Nanobody variants against a bacterial cupin domain

The site on the (S)-ureidoglycine aminohydrolase cupin domain-containing protein from Pseudomonadota posed a mixed chemical problem. Its strands carried mostly hydrophobic side chains and threonines, while its loops were rich in small and acidic residues. A binder had to cover the nonpolar surface without leaving polar groups buried and unpaired.

The target sequence was: MTRETILKFGTVEHADAGDLAGWIVVEGRPTMQTAVQHTTADGKVLSGTWRATPGTYHATYTDYEFVHMIAGRIIITPDGGTPVEVGPGDAFVVEADFKGTWKIIEPVTKHFVVRVG

The starting nanobody, of 125 residues, was: DVQLVESGGGLVQPGGSLRLSCAASGFTFDDYSMGWFRQAPGKEREFIGAIRLDSGHAYYAVSEKGRFTISRDNSKNTLYLQMNSLRPEDTAVYYCAAAKKGSYISDTSGRYDYWGQGTLVTVSS

A model of the two together, with the target as the first chain:
């Protein structure tokens, strides 16, 4: 019986190319890629890497997300709220009821953890 | 009632081809990502690949090496798996699965909410 309990994320070799549900382009021609690199056995917690190119999305969340920025620069503005700028090395949480814009200024790479449900 | 019903399994010779279908009912098919898994006797269930809810790009397990193609026809509520160059080690029960929209594709069976009963594929001379 061999199973790994420590899983290092390596080079992303395959990623889902397409906009996530709840994300709508509102400026420019941004694209994104999502690689889920680990999912818990019950399917409730997903971890991986997200990349995106410059442009602006409006995002409607239904799930909690933890983010650690590796590269890029984003201005995230809650609907009716104050803009938040994030860049390499920043860590932040997006609450499950977030609605707002993600203005991607420089190409983004981030690690994420999402809890679905 | 949500139902996923696989069909198209059977006996095939090594090197042969087979097309599996998964007919879906009881939910809005266009709103679900769909996946294929298989389970050989005495082994754990293995992810084959998945396709997004928007009929977009299919994602495949690295081990499939381009022999399998996943497609969907949203007008017929049907998911397909085309298998080519079949080998005895492809013998398994093949399952389709559906994941709620939320768009994350995963190789882990716990991510999928609905499952078919499976169709047996036997590759043997």
């Amino acid at each position: 019986m061999t199973r790994e309990t420590i899983l290092k994320f390596g080079t992303v070799e395959h990623a889902d190319a397409g906009d996530l549900a709840g994300w709508i382009v509102v400026e420019g021609r941004p694209t994104m890629q999502t690689a889920v690199q680990h999912t818990t056995a019950d399917g409730k917690v997903l971890s991986g890497t997200w990349r995106a190119t410059p442009g602006t999305y409006h995002a409607t969340y239904t799930d909690y997300e933890f983010v650690h920025m590796i590269a890029g620069r984003i201005i995230i503005t809650p609907d009716g709220g104050t803009p938040v700028e994030v860049g390499p090395g920043d860590a932040f949480v997006v609450e499950a009821d977030f609605k707002g814009t993600w203005k991607i200024i420089e190409p983004v790479t981030k690690h994420f953890v999402v809890r679905v449900g | 009632d949500v139902q996923l019903v696989e069909s198209g399994g059977g006996l095939v010779q090594p090197g042969g081809s087979l097309r599996l279908s998964c007919a879906a009912s009881g939910f809005t098919f266009d709103d679900y990502s769909m996946g294929w898994f298989r389970q050989a006797p005495g082994k754990e269930r293995e992810f084959i690949g998945a396709i997004r809810l928007d009929s977009g790009h299919a994602y495949y397990a690295v081990s499939e090496k381009g022999r399998f193609t996943i497609s969907r026809d949203n007008s017929k509520n049907t998911l397909y798996l085309q298998m080519n160059s079949l080998r005895p080690e492809d013998t398994a029960v093949y399952y389709c699965a559906a994941a709620k929209k939320g768009s994350y594709i995963s190789d882990t069976s716990g991510r999928y909410d609905y499952w078919g009963q499976g169709t047996l594929v036997t590759v043997s001379s």

All structures were predicted, and every verdict on binding came from scoring their interfaces rather than from measurement. Residues were numbered sequentially along each chain, without an antibody numbering scheme. Each mutant was made from, and compared with, the best design up to that point, called the working design.

The first mutant combined R52G in CDR2 with T108A in CDR3. Binder Arg52 had formed a salt bridge with target Asp16, lain against Gly18 and hydrogen-bonded to the Asp19 backbone, while binder Thr108 had touched target Thr39. The pair ranked worse and was dropped. No reliable pose emerged, so the loss of the arginine's polar contacts was only one possible cause.

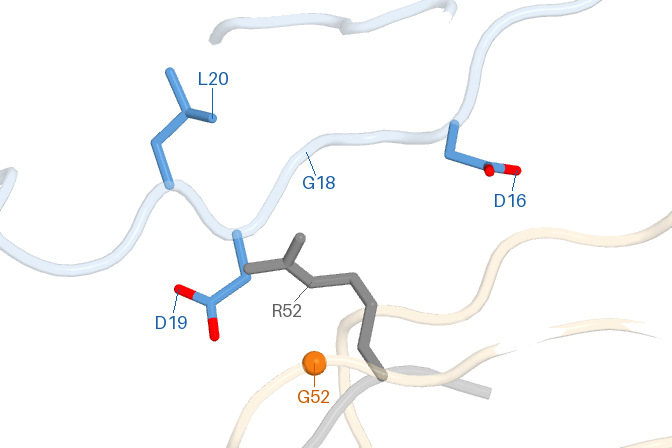
R52G is shown near target Asp16, Gly18, Asp19 and Leu20, with the old side chain gray, the new residue orange and the target blue. These views use one predicted model apiece and draw its polar contacts as dashes; the discussion ignores those that don't recur across predictions.

L53R and S103F were tried next. Binder Leu53 had made no consistent contact, and binder Ser103 had rested on target Leu20 and Ala21, hydrogen-bonding to the Ala21 backbone. The modelled interaction got stronger, and both replacements entered the working design. Arg53 reached target Ala21, and Phe103 lay against target Leu20, Trp23, Thr60 and Tyr61. Nearby, binder Asp54 engaged target Ala21 and the Gly22 backbone, and binder His57 hydrogen-bonded to target Asp16, although Arg52 gave up some contacts. Either the added nonpolar burial or the resettling of CDR2 could have supplied the gain.

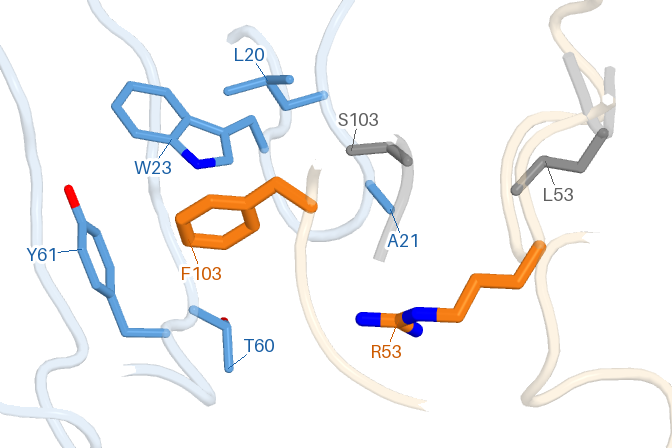
S103F and L53R are shown with target Leu20, Ala21, Trp23, Thr60 and Tyr61.

R52Y and R53V replaced two adjacent binder arginines, the first paired with target Asp16 and touching Leu20, the second resting on target Ala21. This mutant was inferior by the score, and both arginines stayed. Tyr52 offered Asp16 a hydrogen bond in place of the salt bridge, and Val53 only grazed Ala21. The short valine may have lacked reach, but its effect could not be separated from that of the tyrosine.

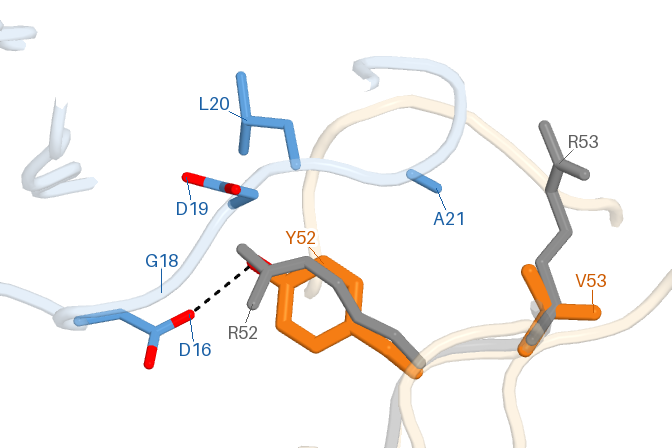
R52Y and R53V are shown beside the target loop from Asp16 to Ala21.

The single replacement R111Y altered a CDR3 arginine that by then lay against target Val116. It was expected to enhance affinity and was carried forward. Tyr111 settled on target Leu46, and binder Phe103 added a contact with target Ala21. An aromatic ring probably suited the hydrophobic leucine better than a flexible, charged side chain had suited this edge of the site.

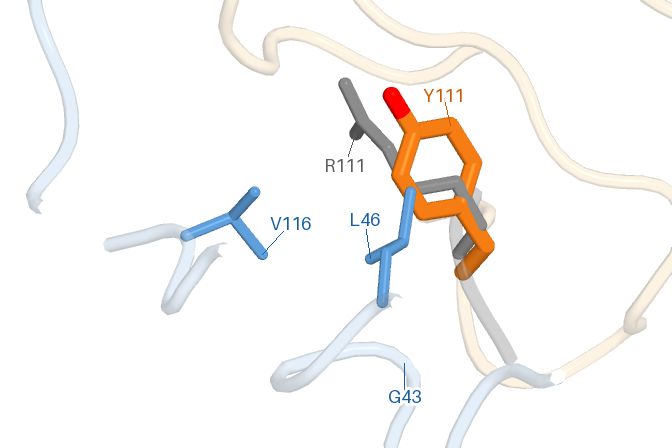
R111Y is shown with target Gly43, Leu46 and Val116.

Y104G was then paired with Y111F. Binder Tyr104 had sat among target Leu20, Thr34, Val36, Leu46, Phe112 and Val114 and hydrogen-bonded to Glu65, while binder Tyr111 had covered target Leu46. The mutant ranked far worse and was discarded. It could not be placed on the target with confidence. Removing an entire ring from a hydrophobic pocket seemed a likelier cause than removing the hydroxyl at position 111.

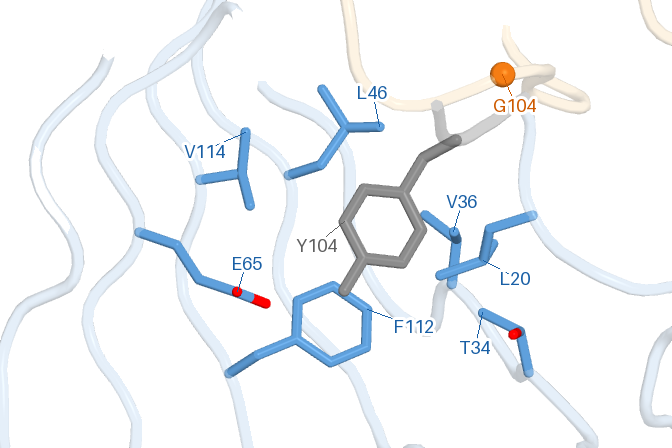
Y104G is laid onto the working design's pose among target Leu20, Thr34, Val36, Leu46, Glu65, Phe112 and Val114.

Another CDR3 mutant carried S106I and G110D. Binder Ser106 had nestled against target Thr39 and hydrogen-bonded to it, and binder Gly110 had brushed target Ala41, Asp42 and Gly43. These replacements were expected to hurt greatly, and neither was kept. The binding geometry was left uncertain. Isoleucine lacked the serine's hydroxyl, and the new aspartate may have been repelled by target Asp42.

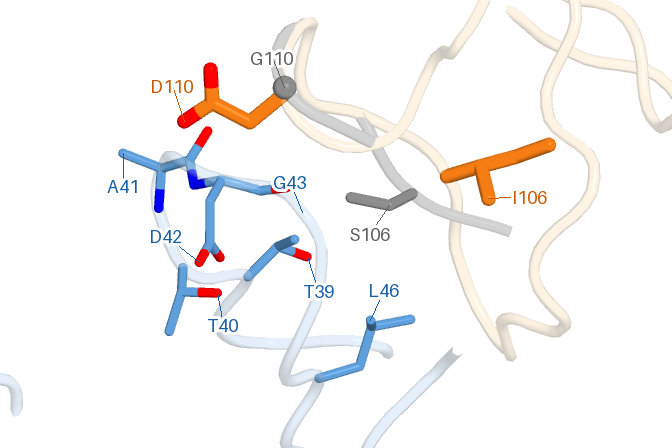
S106I and G110D are laid onto the working design's pose near target Thr39 to Gly43 and Leu46.

In the following mutant, Y104R changed the binder tyrosine in the pocket, and S106T added a methyl group to the binder serine bonded to target Thr39. The modelled interaction became far weaker, leaving the working design unchanged. No dependable pose was found. Arginine could in principle have paired with target Glu65, but burying its charge among nonpolar side chains was probably costly, and the branched threonine may have added crowding.

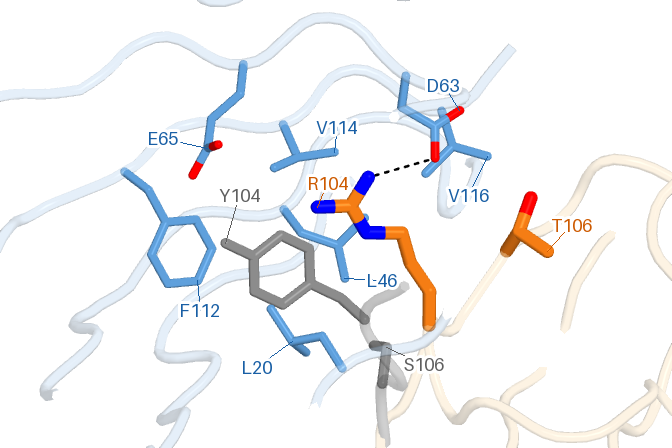
Y104R and S106T are shown with target Leu20, Leu46, Asp63, Glu65, Phe112 and Val114.

F103W and G110L enlarged two binder residues. Phe103 had contacted target Leu20, Ala21, Trp23 and Tyr61, while Gly110 had skimmed the target loop from Ala41 to Gly43. By the score the result was far inferior, and it was set aside. Its placement was unresolved, so crowding by the indole, the leucine or both remained a conjecture.

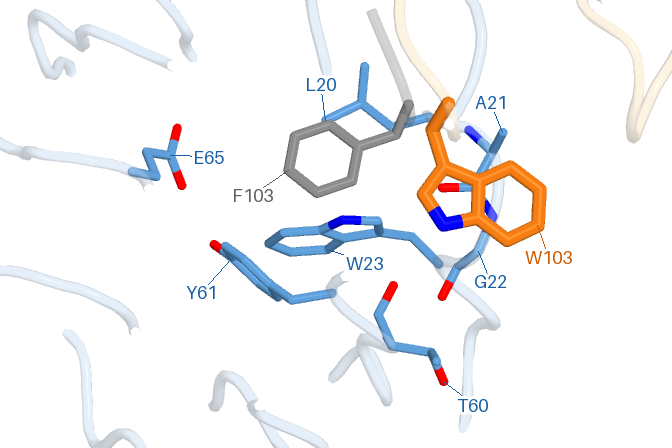
F103W is laid onto the working design's pose near target Leu20, Ala21, Trp23 and Tyr61.

G110Y changed only the binder glycine lying lightly against target Ala41, Asp42 and Gly43. It was expected to reduce affinity, and glycine was retained. Tyr110 made contact with target Ala41, but binder Tyr104 lost its contact with target Leu46. A side chain here apparently disturbed the seating of CDR3, through bulk or restricted backbone angles, which would also fit the aspartate and leucine mutants.

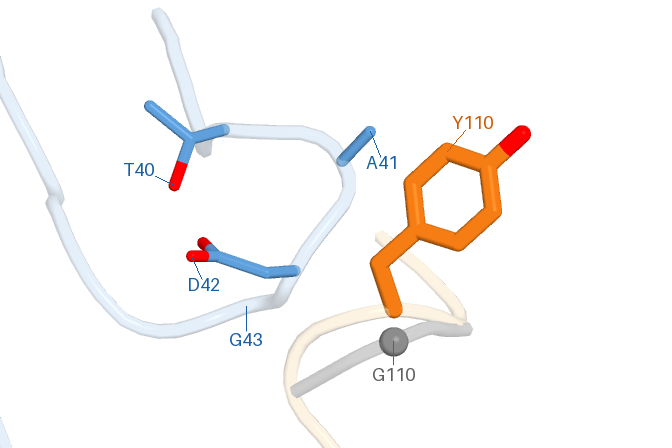
G110Y is shown beside target Thr40, Ala41, Asp42 and Gly43.

G102R came together with Y104A. Binder Gly102 had made only marginal contact with target Ala21, Thr62 and Asp63, whereas binder Tyr104 had filled the pocket and bonded to target Glu65. The combination ranked far worse and was not adopted. Arg102 touched target Thr62, but Ala104 scarcely reached the target. Binder Phe103 picked up target Phe112 and Val114, and binder His57 lost its hold on target Asp16 and Gly18. This suggested that the neighbouring ring had moved toward the vacated pocket without making up for the tyrosine.

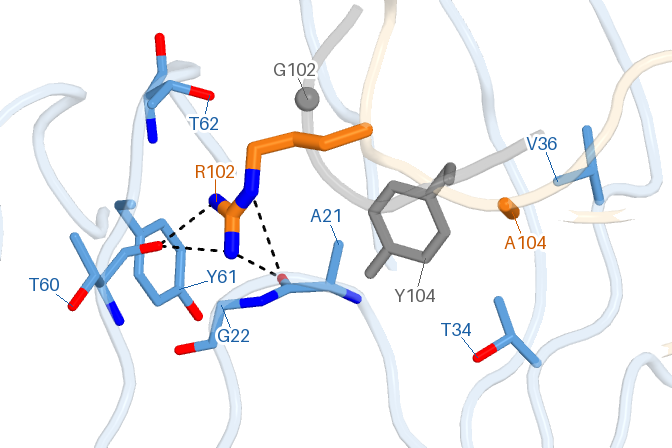
Y104A and G102R are shown with target Ala21, Thr34, Val36 and Thr62.

R52F was next combined with F103S, a return to the starting serine. Binder Arg52 had held a salt bridge to target Asp16, hydrogen bonds to the Gly18 and Asp19 backbone and a contact with Leu20. Binder Phe103 had covered target Leu20, Ala21, Trp23 and Tyr61. The mutant was superior by the score and became the working design. Phe52 lay against target Asp16, and Ser103 hydrogen-bonded to the backbone of target Ala21, including through its own main chain. Binder Tyr104 no longer touched target Val36. Backbone pairing may have fixed CDR3 more precisely, but the contacts did not readily explain a gain after so many losses, and neither replacement could be credited alone.

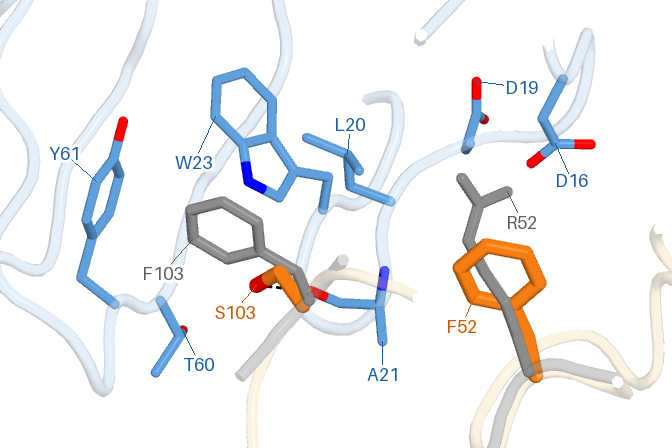
F103S and R52F are shown with target Asp16, Asp19, Leu20, Ala21, Trp23 and Tyr61.

S106F, made alone, put a ring in place of the binder serine that hydrogen-bonded to target Thr39. Predicted affinity fell sharply, and the serine stayed. The complex took no well-defined pose. Taken with the isoleucine and threonine mutants, this suggested that the position needed a very small side chain, probably one with a hydroxyl.

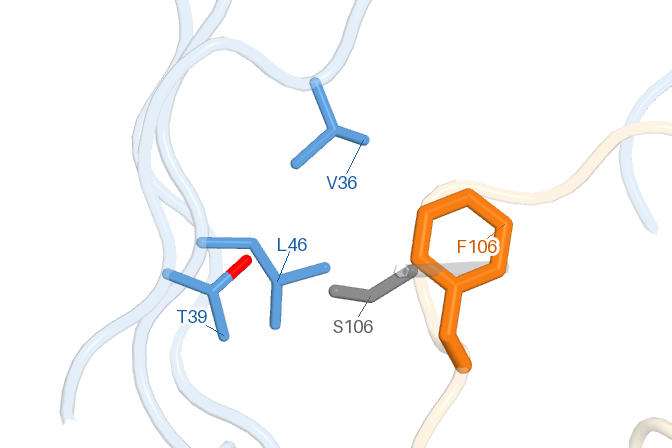
S106F is shown with target Val36, Thr39 and Leu46.

F52R and H57K placed two positive charges in CDR2. Binder Phe52 had rested on target Asp16, and binder His57 had hydrogen-bonded to that aspartate and touched target Gly18. The modelled interaction weakened, so both were rejected. Arg52 regained its salt bridge and its bond to the target Asp19 backbone, and binder Ser103 added a contact with target Leu20. Lys57 kept only the Gly18 contact. Loss of the histidine's hydrogen bond may have been responsible, and extra positive charge near this acidic loop did not by itself ensure a gain.

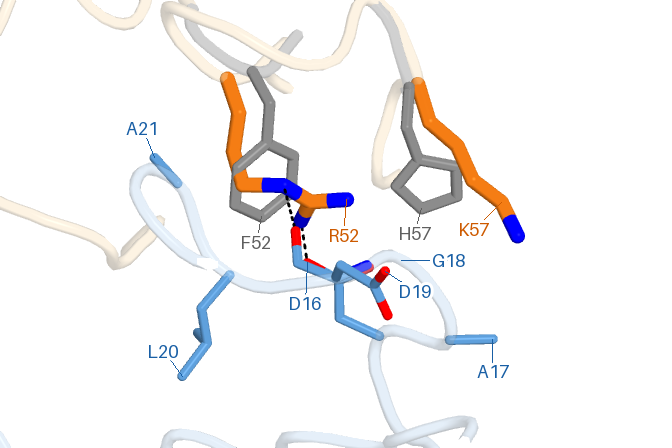
F52R and H57K are shown along the target loop from Asp16 to Ala21.

H57K was also tried with Y104F. Binder His57 had bonded to target Asp16, and binder Tyr104 had bonded to target Glu65 from within the pocket. This pair was expected to reduce affinity greatly and was not retained. The pose shifted, leaving Lys57 with a glancing contact on target Ala15 and pulling binder Arg53 and Asp54 off target Ala21. Phe104 kept most of the hydrophobic neighbours but had no bond to Glu65. The tyrosine hydroxyl may therefore have helped to orient the binder, although the lysine could have shared the blame.

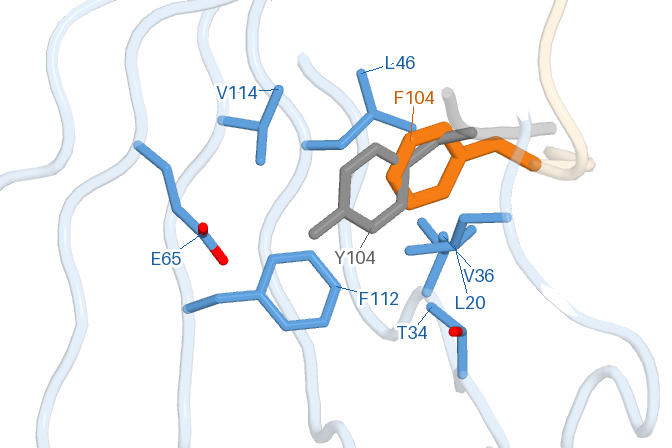
Y104F is shown among target Leu20, Thr34, Val36, Leu46, Glu65, Phe112 and Val114.

S103R and T108H replaced the binder serine paired with the target Ala21 backbone and the binder threonine resting on target Thr39. The mutant ranked far below the working design, which was kept. Arg103 preserved the main-chain hydrogen bond, touched target Tyr61 and formed salt bridges with target Asp63 and Glu65, while His108 contacted target Thr39 and Ala41. Binder Phe52 moved from target Asp16 to Leu20, and binder Ser106 lost its close fit against Thr39. The new contacts did not account for so large a drop, though the cost of desolvating the charges may have contributed.

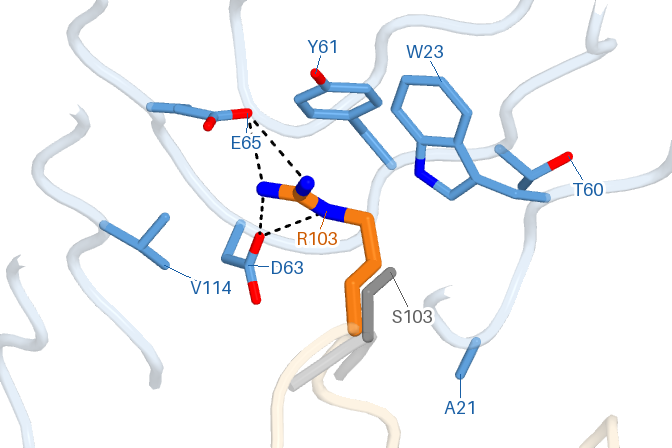
S103R is shown with target Ala21, Trp23, Tyr61, Asp63 and Glu65.

Y59N was made alongside G110Q. Binder Tyr59 had hydrogen-bonded to target His14 and lain across His14 and Asp16, and binder Gly110 had just reached the target loop around Asp42. A much weaker modelled interaction ruled the pair out. Asn59 touched only Asp16, and Gln110 pressed on target Ala41 and Asp42. The backbone of binder Tyr60 lost its bond to His14, and binder Phe52 and Ser106 lost their packing against target Asp16 and Thr39, respectively. Both flanks of the interface seemed to have loosened, plausibly from the missing ring on one side and added bulk on the other.

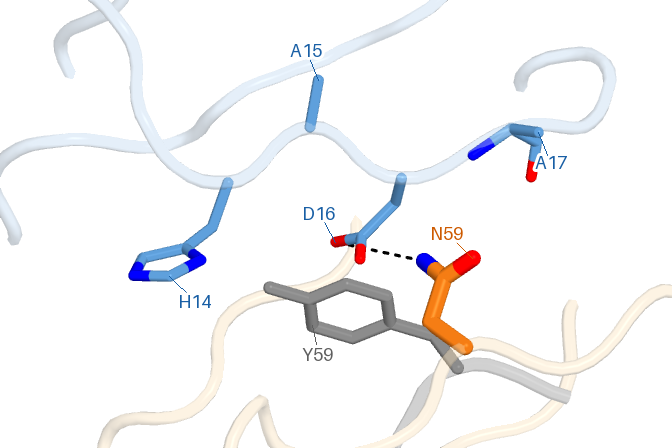
Y59N is shown with target His14, Ala15, Asp16 and Ala17.

D54M and S103H addressed one target loop from two CDRs. Binder Asp54 had touched target Ala21 and hydrogen-bonded to the Gly22 backbone, while binder Ser103 had bonded to the Ala21 backbone. The replacements were expected to hurt severely and were left out. No credible pose remained to inspect, but disruption of the hydrogen bonds to this stretch of backbone was a reasonable explanation.

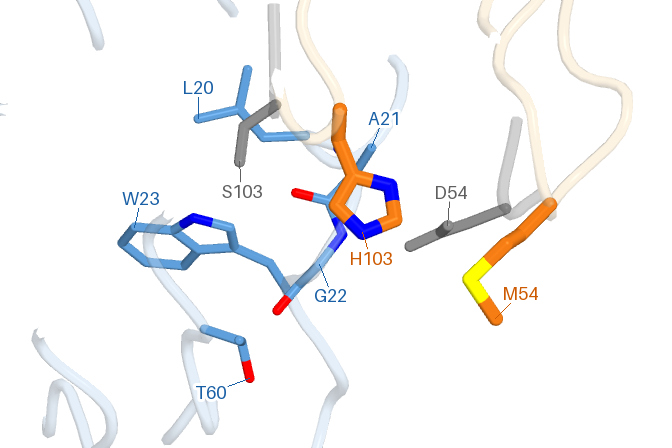
S103H and D54M are laid onto the working design's pose near target Leu20, Ala21, Gly22, Trp23 and Thr60.

The best design overall was the one produced by R52F with F103S. It ranked far better than the start, differed from it by R52F, L53R and R111Y, and had a confidently predicted interface.

Its sequence was: DVQLVESGGGLVQPGGSLRLSCAASGFTFDDYSMGWFRQAPGKEREFIGAIFRDSGHAYYAVSEKGRFTISRDNSKNTLYLQMNSLRPEDTAVYYCAAAKKGSYISDTSGYYDYWGQGTLVTVSS

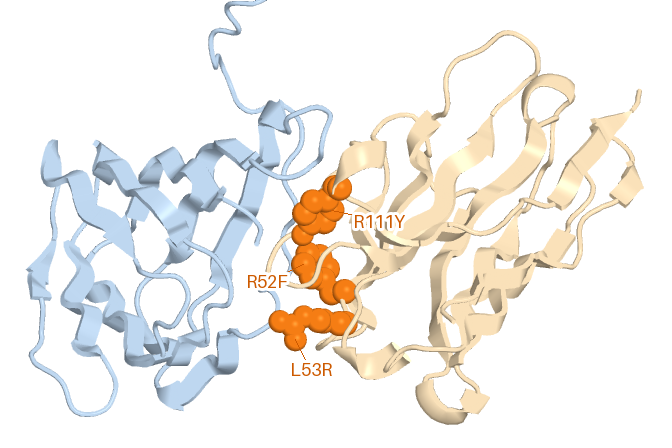
The whole final complex is shown with the target pale blue, the binder pale orange and the side chains that differ from the start as orange spheres.

The predictions favored a binder anchored by CDR3, with Tyr104 placing its ring among target Leu20, Thr34, Leu46, Phe112 and Val114 and its hydroxyl at Glu65. Every mutant that changed this tyrosine ranked far worse, although each carried a second replacement. Single replacements supported a small serine at binder position 106 against target Thr39, glycine at 110 beside the target Ala41 loop, and tyrosine over arginine at 111 near target Leu46. Binder position 103 accommodated either a serine bonded to the target Ala21 backbone or a phenylalanine against target Trp23, and the best design used serine.

In CDR2, where the evidence came only from paired replacements, the favored set was Phe52 and His57 at target Asp16, Arg53 and Asp54 at the target Ala21 and Gly22 stretch, and Tyr59 at target His14. The predictions argued against emptying or charging the pocket, against bulk at binder positions 106 and 110, and, less directly, against tryptophan, arginine or histidine at 103. Despite the target's acidic loops, mutants that added salt bridges ranked worse, and the models preferred close aromatic packing supported by well-placed hydrogen bonds.